Target: a lytic transglycosylase domain-containing protein from Paraburkholderia, possibly one domain of the full protein: MCGAAYAADDCFNEAAAYQGVNPWILRAVAWYESKGDPDAIHQNANGSIDVGQLQINSIHFGDLAREGVPHRALTDPCVNVYVAAWLLKQKMVKYGNTWRAIGAYHSESPKQRDAYARSIQHVLVGWGQLLPARQTLVADR
Starting binder, a 63-residue minibinder: MSILAIISFYIKIRENGRLNLKEKIELLEKKYEKNKDKMSPKDRRFFEMLIRKVKREYEEEKR

Predicted starting complex, target first:
Amino acid sequence: MCGAAYAADDCFNEAAAYQGVNPWILRAVAWYESKGDPDAIHQNANGSIDVGQLQINSIHFGDLAREGVPHRALTDPCVNVYVAAWLLKQKMVKYGNTWRAIGAYHSESPKQRDAYARSIQHVLVGWGQLLPARQTLVADR
Amino acid sequence: MSILAIISFYIKIRENGRLNLKEKIELLEKKYEKNKDKMSPKDRRFFEMLIRKVKREYEEEKR
């Protein structure tokens, strides 16, 4: 049945438009994080958890609860996408409309941030939504 | 009404086990009509999309 997939697809375009972010970025994050599984839950080494399609981290649960959004709502496919777009927008305000902002959705640690951004780029290249960047030679491997 | 407030109300209605889908739609529409003149076009579009989602589920349940 295409209804659930269609509903999630609608939410990507609309959440992206709402926040002024790229809808293909949101789709790539959902695919990379969970393969689009709205029920995905992952426990991190530091004890935090990631919830839903876009793997929203539990560090945000306090802020969401203050707005009346319990963390259990994050398994709703559309709610997860809208909250994730809202969080990504905050990173874009901080870092500009840059790959650094997309990496910062995952981690503020520069090494993990930049690796995550490259992972999202690879997903988009594979979908034909981003041209391969010209390779910059890296002296240290 | 902020996007998080819209989400909060939507989840409160969706999780109410004492309501069937038709009743959930009616409450969502009532809240929307009461507030739409105070909402931005983006907030209205989002709320309307949530209502359409539940209406589609209701029509599928009837089949």
All structures and binding effects below are computed, with a model judging each interface; none has been measured in the laboratory.

Q: The first variant puts isoleucine in place of Leu4 and leucine in place of Lys42. In the parent sequence, binder Leu4, on the first helix, packs against target Leu64, Glu67, Val69 and Trp86. Binder Lys42, on the third helix, packs on target Tyr18 and hydrogen-bonds to its backbone. How does the pair fare?

A: It ranks worse, so the parent sequence stays. The model offers no trustworthy placement for either new side chain, so there are no new contacts to read. One likely factor is that leucine at 42 has neither the charge nor the hydrogen-bonding ability of lysine, but the two mutations are not separated.

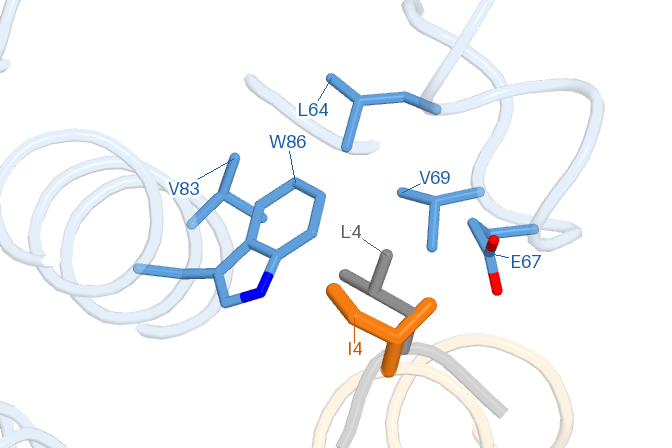
Isoleucine in place of binder Leu4, near target Leu64, Glu67, Val69 and Trp86; the old side chain is gray, the new one orange and the target's residues blue. Here and below, any dashes link polar atoms that lie close in one sampled model; the text follows the consensus of the predictions, so the two can differ.

Q: Next come two more changes on the first helix: threonine in place of Ile3 and lysine in place of Ile11. Binder Ile3 packs on target Tyr18 and Tyr82; binder Ile11 packs on target Pro70 and Ala73. What happens when both positions turn polar?

A: The predicted effect is negative, and the parent sequence is kept. Again the model cannot settle on a reliable pose. A charged lysine is probably a poor substitute for isoleucine beside nonpolar proline and alanine, though threonine may share the blame.

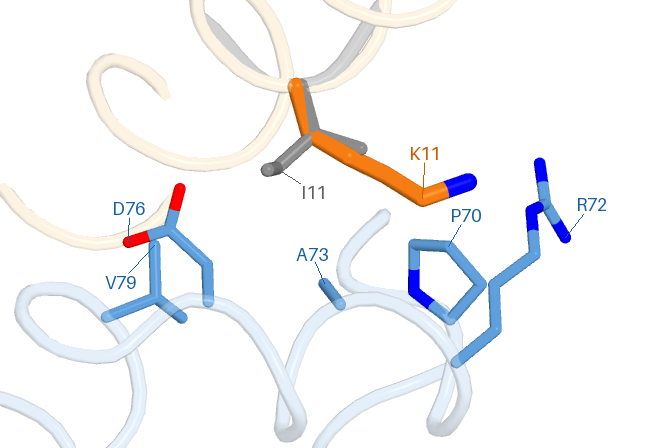
Lysine in place of binder Ile11, laid onto the earlier design's pose, near target Pro70, Ala73 and Val79.

Q: This variant moves to the third helix, with isoleucine in place of Met49 and arginine in place of Lys53. Binder Met49 packs on target Cys11, Cys78 and Tyr82, while binder Lys53 forms a salt bridge with target Asp76. Does the exchange help?

A: This variant is predicted to bind far better, and it becomes the parent sequence. Binder Ile49 now packs on target Glu14, Arg53 packs on target Cys78, and the unchanged binder Arg45 also reaches Glu14. These contacts look no richer than the old ones, so they do not explain so large a gain, nor show which mutation matters more.

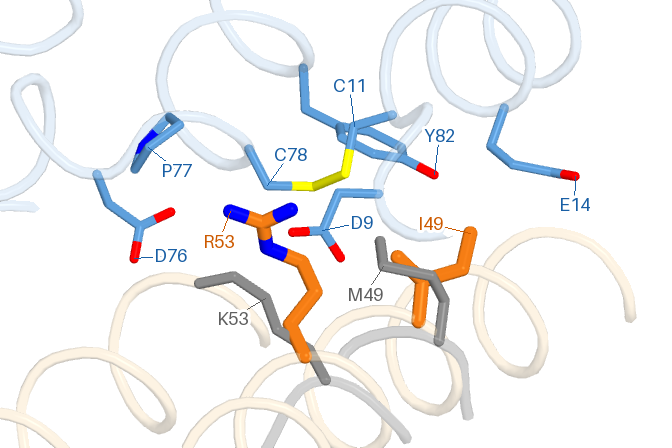
Isoleucine in place of binder Met49 and arginine in place of binder Lys53, near target Glu14, Asp76, Cys78 and Tyr82.

Q: Two arginines near the end of the third helix are now replaced: methionine in place of Arg53 and isoleucine in place of Arg56. Binder Arg53 packs on target Cys78, and binder Arg56 hydrogen-bonds to the backbone of target Ala8. Can nonpolar side chains take over?

A: The variant ranks far worse, and the parent sequence is unchanged. Binder Met53 packs on target Ala7 and Pro77, and Ile56 on target Gly3. The new nonpolar contacts probably do not repay the loss of two positive charges and a hydrogen bond.

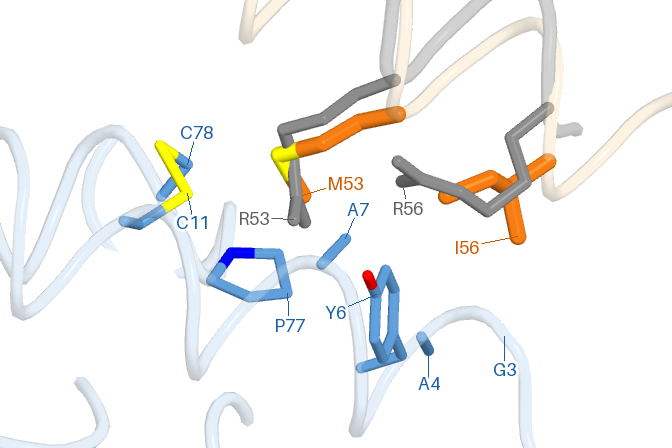
Methionine in place of binder Arg53 and isoleucine in place of binder Arg56, near target Gly3, Ala7, Pro77 and Cys78.

Q: Here glutamate takes the place of Ile3, and lysine the place of Glu29. Binder Ile3 packs on target Tyr18 and Tyr82. Binder Glu29, on the second helix, has no steady contact with the target. What does this double change of charge do?

A: The predicted effect is positive, and this variant becomes the parent sequence. Binder Glu3 packs on target Tyr18 and Trp86; Lys29 still touches nothing steadily. The pose shifts as well: binder Ile7 moves from target Val69 and Val79 to Tyr82, and Ile11 gains those two valines. With so much moving at once, the contacts do not single out a cause.

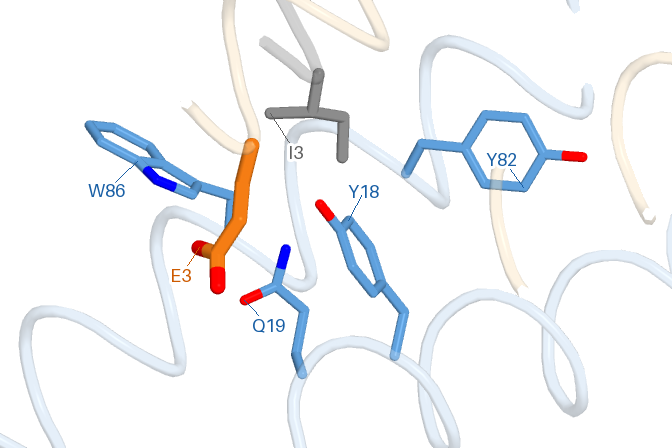
Glutamate in place of binder Ile3, near target Tyr18, Tyr82 and Trp86.

Q: Asparagine now stands in place of Leu4 and alanine in place of Ser8. Binder Leu4 packs on target Leu64, Glu67 and Trp86. Binder Ser8 packs on target Gly68 and hydrogen-bonds to its backbone. How well does the first helix tolerate this?

A: This is expected to be a far weaker binder, and the parent sequence remains. Binder Asn4 keeps target Trp86 and gains a hydrogen bond to target Gln19, but loses Leu64 and Glu67. Binder Ala8 makes only marginal contact around Gly68. Asparagine is smaller and more polar than leucine, a likely handicap in this partly greasy spot, although the loss at Ser8 is mixed in.

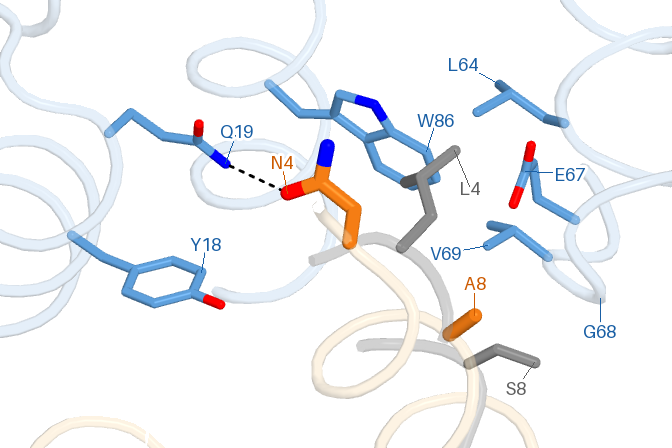
Asparagine in place of binder Leu4 and alanine in place of binder Ser8, near target Gln19, Leu64, Gly68 and Trp86.

Q: Serine in place of Lys42 is paired with lysine in place of Arg53. Binder Lys42 packs on target Tyr18 and hydrogen-bonds to its backbone, but lies close to the like-charged target Lys89. Binder Arg53 now forms a salt bridge with target Glu14, hydrogen-bonds to target Tyr82 and packs on Cys78. What does the trade bring?

A: It ranks far worse, leaving the parent sequence in place. Binder Ser42 still packs on Tyr18 and Lys53 on Cys78, but the polar links of both old residues are gone. Their loss probably outweighs any relief from moving a positive charge away from Lys89.

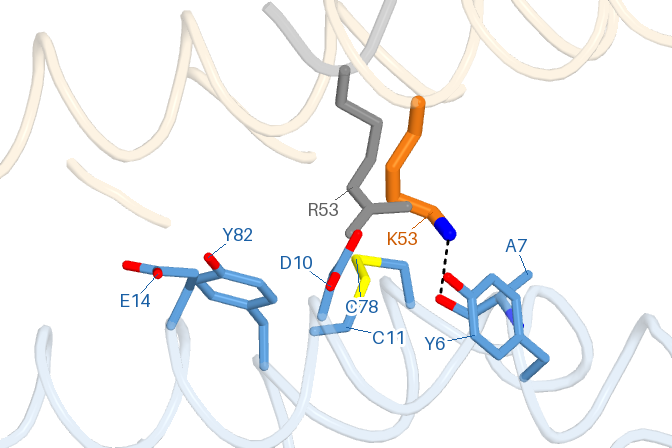
Lysine in place of binder Arg53, near target Glu14, Cys78 and Tyr82.

Q: Back on the first helix, this variant has lysine in place of Glu3 and phenylalanine in place of Leu4. Binder Glu3 packs on target Tyr18 and Trp86; binder Leu4 packs on target Leu64, Glu67 and Trp86. Does a larger, aromatic residue 4 suit the site?

A: The variant is predicted to bind worse, and the parent sequence stands. Binder Lys3 touches the same two aromatics as before, while Phe4 gains target Val69 and loses Leu64. The pose shifts too. Phenylalanine's bulk may fit less well than leucine, but the reversed charge at position 3 could also contribute.

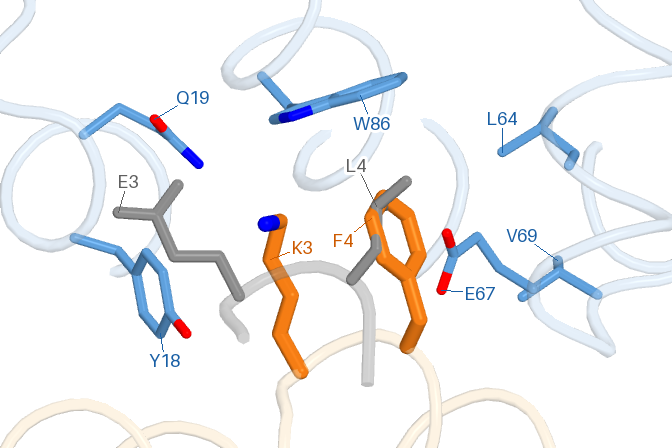
Phenylalanine in place of binder Leu4 and lysine in place of binder Glu3, near target Tyr18, Leu64, Val69 and Trp86.

Q: Phenylalanine in place of Arg14 joins tryptophan in place of Asp43. Binder Arg14, on the first helix, has no steady contact with the target. Binder Asp43, on the third, packs on target Tyr18 and hydrogen-bonds to it. Can a large aromatic do the aspartate's job?

A: Predicted binding drops sharply, and the parent sequence holds. No dependable pose emerges, so the new contacts are unknown. Tryptophan is much bulkier than aspartate and lacks its charge, which may disturb the spot beside Tyr18; the part played by Phe14 cannot be told apart.

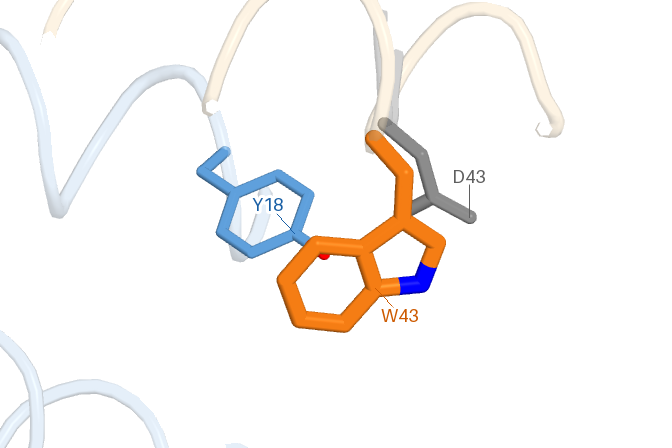
Tryptophan in place of binder Asp43, laid onto the earlier design's pose, near target Tyr18.

Q: The next variant has proline in place of Arg14 and tryptophan in place of Phe46. Binder Arg14 again makes no steady contact, while binder Phe46, on the third helix, packs on target Tyr18 and Tyr82. What follows from these two mutations?

A: The predicted effect is strongly negative, so the parent sequence is retained. The model finds no placement it can support. Proline tends to disrupt a helix, which could harm the binder's own fold, but the larger aromatic at position 46 may also be at fault.

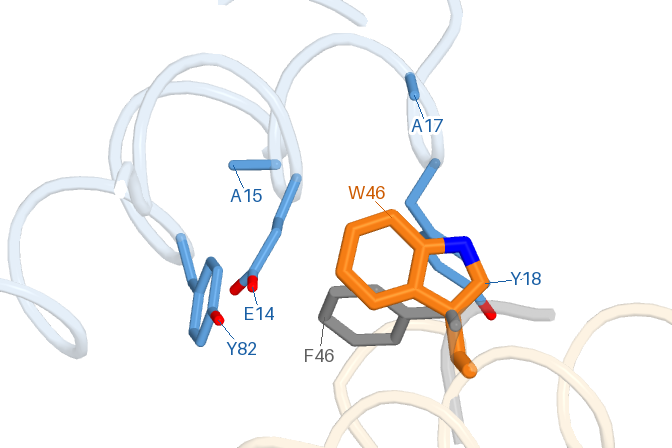
Tryptophan in place of binder Phe46, near target Tyr18 and Tyr82.

Q: Tyrosine now replaces Glu3, together with alanine in place of Ser8. Binder Glu3 packs on target Tyr18 and Trp86; binder Ser8 packs on target Gly68 and hydrogen-bonds to its backbone. What does the model make of this pair?

A: It ranks better and becomes the parent sequence. Binder Tyr3 packs on target Tyr18, Tyr82 and Trp86, and hydrogen-bonds to the backbone of Tyr82. Binder Ala8 still packs on Gly68 without the old hydrogen bond. An aromatic side chain among three target aromatics is a plausible source of the gain, though the pair was tested together.

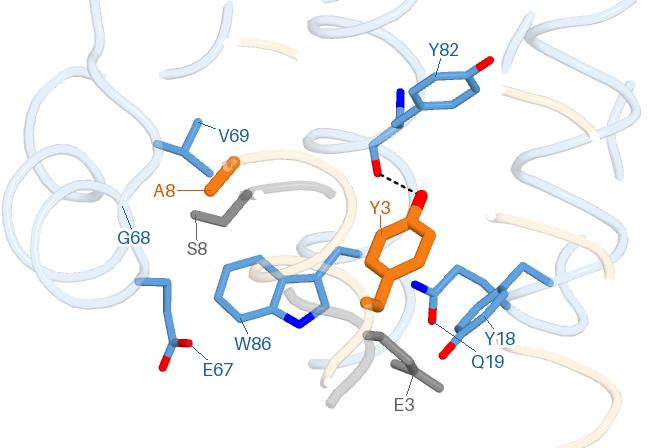
Tyrosine in place of binder Glu3 and alanine in place of binder Ser8, near target Tyr18, Gly68, Tyr82 and Trp86.

Q: Histidine is placed at position 3 in place of Tyr3, and valine in place of Lys42. Binder Tyr3 has the three aromatic neighbors and the backbone hydrogen bond just described; binder Lys42 packs on target Tyr18 and hydrogen-bonds to its backbone. Is a smaller ring enough?

A: This is expected to be a weaker binder, and the parent sequence stays. Binder His3 packs only on Tyr18, with a hydrogen bond to target Gln19. Binder Val42 keeps its packing on Tyr18 but not the hydrogen bond, and the neighboring binder Asp43 no longer packs there. Histidine's smaller size probably costs contact, alongside the loss at 42.

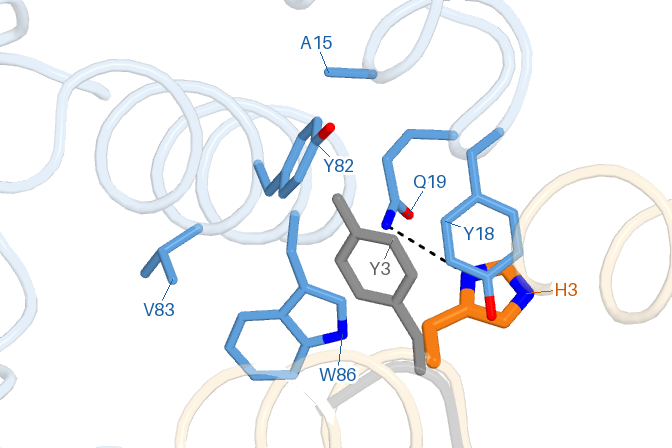
Histidine in place of binder Tyr3, near target Tyr18, Gln19, Tyr82 and Trp86.

Q: Histidine in place of Arg53 comes with tyrosine in place of Arg56. Binder Arg53 forms a salt bridge with target Glu14 and hydrogen-bonds to target Tyr82; binder Arg56 forms a salt bridge with target Asp10. Are these arginines replaceable?

A: The variant ranks about the same, so the parent sequence is not replaced. Binder His53 hydrogen-bonds to both Glu14 and Tyr82, and Tyr56 packs on target Tyr6. Keeping polar links at position 53 may be what offsets the lost salt bridges.

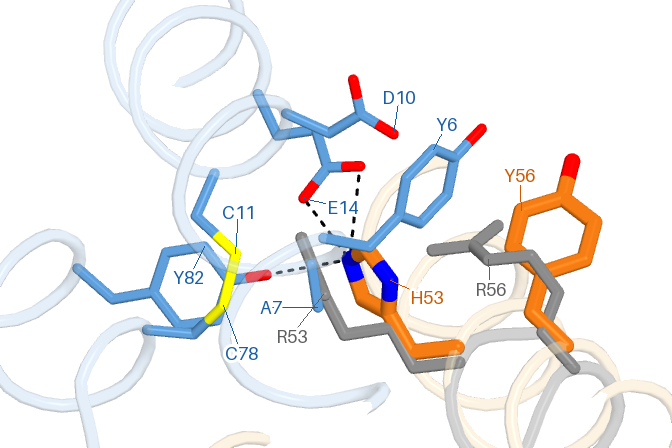
Histidine in place of binder Arg53 and tyrosine in place of binder Arg56, near target Tyr6, Asp10, Glu14 and Tyr82.

Q: Methionine goes in twice, in place of Ile7 and of Arg53. Binder Ile7 packs on target Tyr82, and binder Arg53 holds its salt bridge to target Glu14 and its hydrogen bond to Tyr82. Does the added flexible, nonpolar surface pay?

A: It is predicted to bind far worse, and the parent sequence remains. Binder Met7 actually gains contacts, packing on target Val79, Tyr82 and Val83, and Met53 packs on target Cys11 and Cys78. The likelier cost is at 53, where methionine cannot replace arginine's charge or its hydrogen bond.

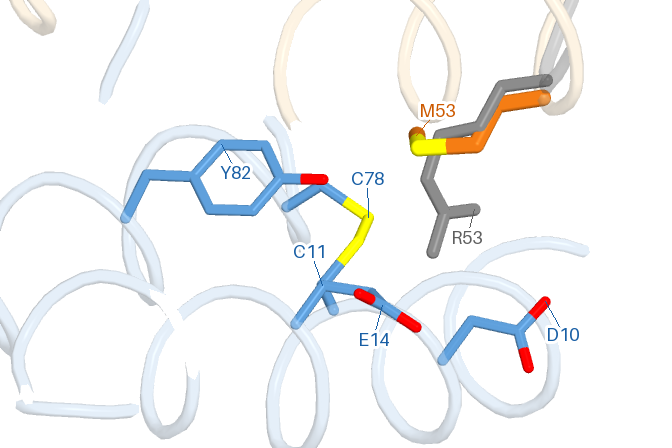
Methionine in place of binder Arg53, near target Cys11, Glu14, Cys78 and Tyr82.

Q: Two gentle swaps follow: methionine in place of Leu4 and isoleucine in place of Leu50. Binder Leu4 packs on target Leu64, Glu67 and Trp86, and binder Leu50, on the third helix, packs on target Tyr82. How much do such close relatives change?

A: Hardly anything: the predicted effect is neutral, and the parent sequence is kept. Binder Met4 still packs on Glu67 and Trp86, and Ile50 still packs on Tyr82. All four side chains are nonpolar and similar in size, which probably explains the tie.

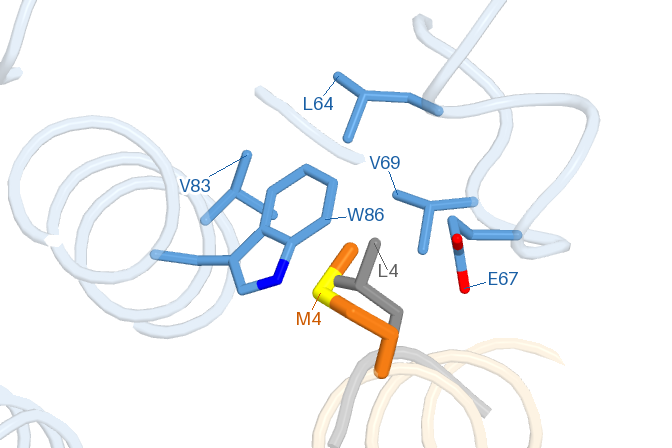
Methionine in place of binder Leu4, near target Leu64, Glu67 and Trp86.

Q: Two aromatics are tried on the third helix: phenylalanine in place of Lys42 and tryptophan in place of Arg53. Binder Lys42 packs on target Tyr18 and hydrogen-bonds to its backbone; binder Arg53 has its polar links to target Glu14 and Tyr82. Can aromatic packing stand in for them?

A: The variant ranks far worse, and the parent sequence is untouched. Binder Phe42 still packs on Tyr18, and Trp53 packs on target Cys11 and Cys78. Packing survives while both positive charges and their polar links vanish, a likely reason for the drop.

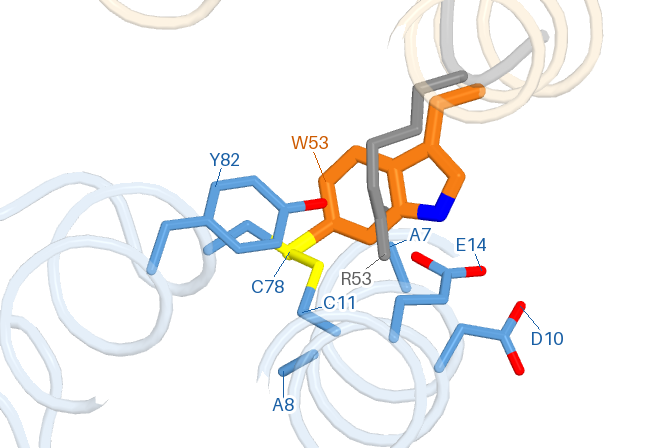
Tryptophan in place of binder Arg53, near target Cys11, Glu14, Cys78 and Tyr82.

Q: Finally, alanine stands in place of Glu15 and methionine in place of Phe46. Binder Glu15, on the first helix, forms a salt bridge with target Arg72; binder Phe46 packs on target Tyr18 and Tyr82. What do these losses cost?

A: The model sees no real difference, so the parent sequence stays. Binder Ala15 has no steady contact, but Met46 packs on the same two tyrosines. Methionine is nonpolar and large enough to keep that packing, and the salt bridge at 15 seems to add little, unless one mutation masks the other.

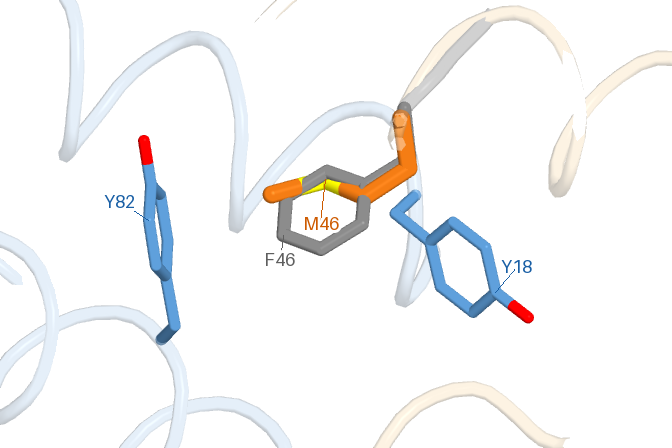
Methionine in place of binder Phe46, near target Tyr18 and Tyr82.

The best design overall is the variant that brought in Tyr3 and Ala8, which also carries Lys29, Ile49 and Arg53. It is predicted to bind far better than the starting binder: MSYLAIIAFYIKIRENGRLNLKEKIELLKKKYEKNKDKMSPKDRRFFEILIRRVKREYEEEKR

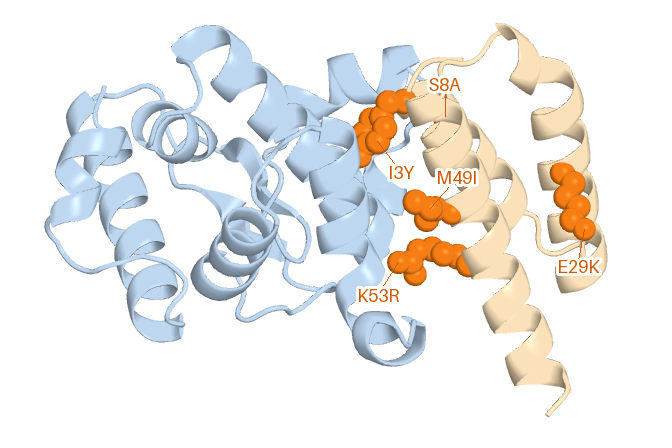
The whole final complex, with the target pale blue, the binder pale orange and the side chains that differ from the start shown as orange spheres.

Q: What, then, does this target want from a binder?

A: The predictions favor a first helix that meets the target with mostly nonpolar side chains. Position 3 does best with tyrosine, beside target Tyr18, Tyr82 and Trp86; threonine, lysine and histidine all appear in variants that rank worse. Position 4 wants a flexible, nonpolar residue: leucine or methionine serves, while isoleucine, phenylalanine and especially asparagine come with losses. Isoleucine is the safe choice at 11, and alanine is acceptable at 8, at least alongside Tyr3.

On the third helix, position 42 favors lysine, since leucine, serine, valine and phenylalanine all appear in losing variants. Position 53 favors arginine, with histidine a possible alternative; methionine, lysine and tryptophan there accompany large drops. Position 46 needs a nonpolar side chain that reaches Tyr18 and Tyr82, either phenylalanine or methionine. Aspartate is best left at 43, and isoleucine at 49 belongs to the most successful exchange.

What to avoid is trading the polar links at 42 and 53 for grease, placing polar groups at 4 or 11, or putting proline or phenylalanine at 14. Because every variant carries two mutations, these remain leanings rather than proofs for any single position.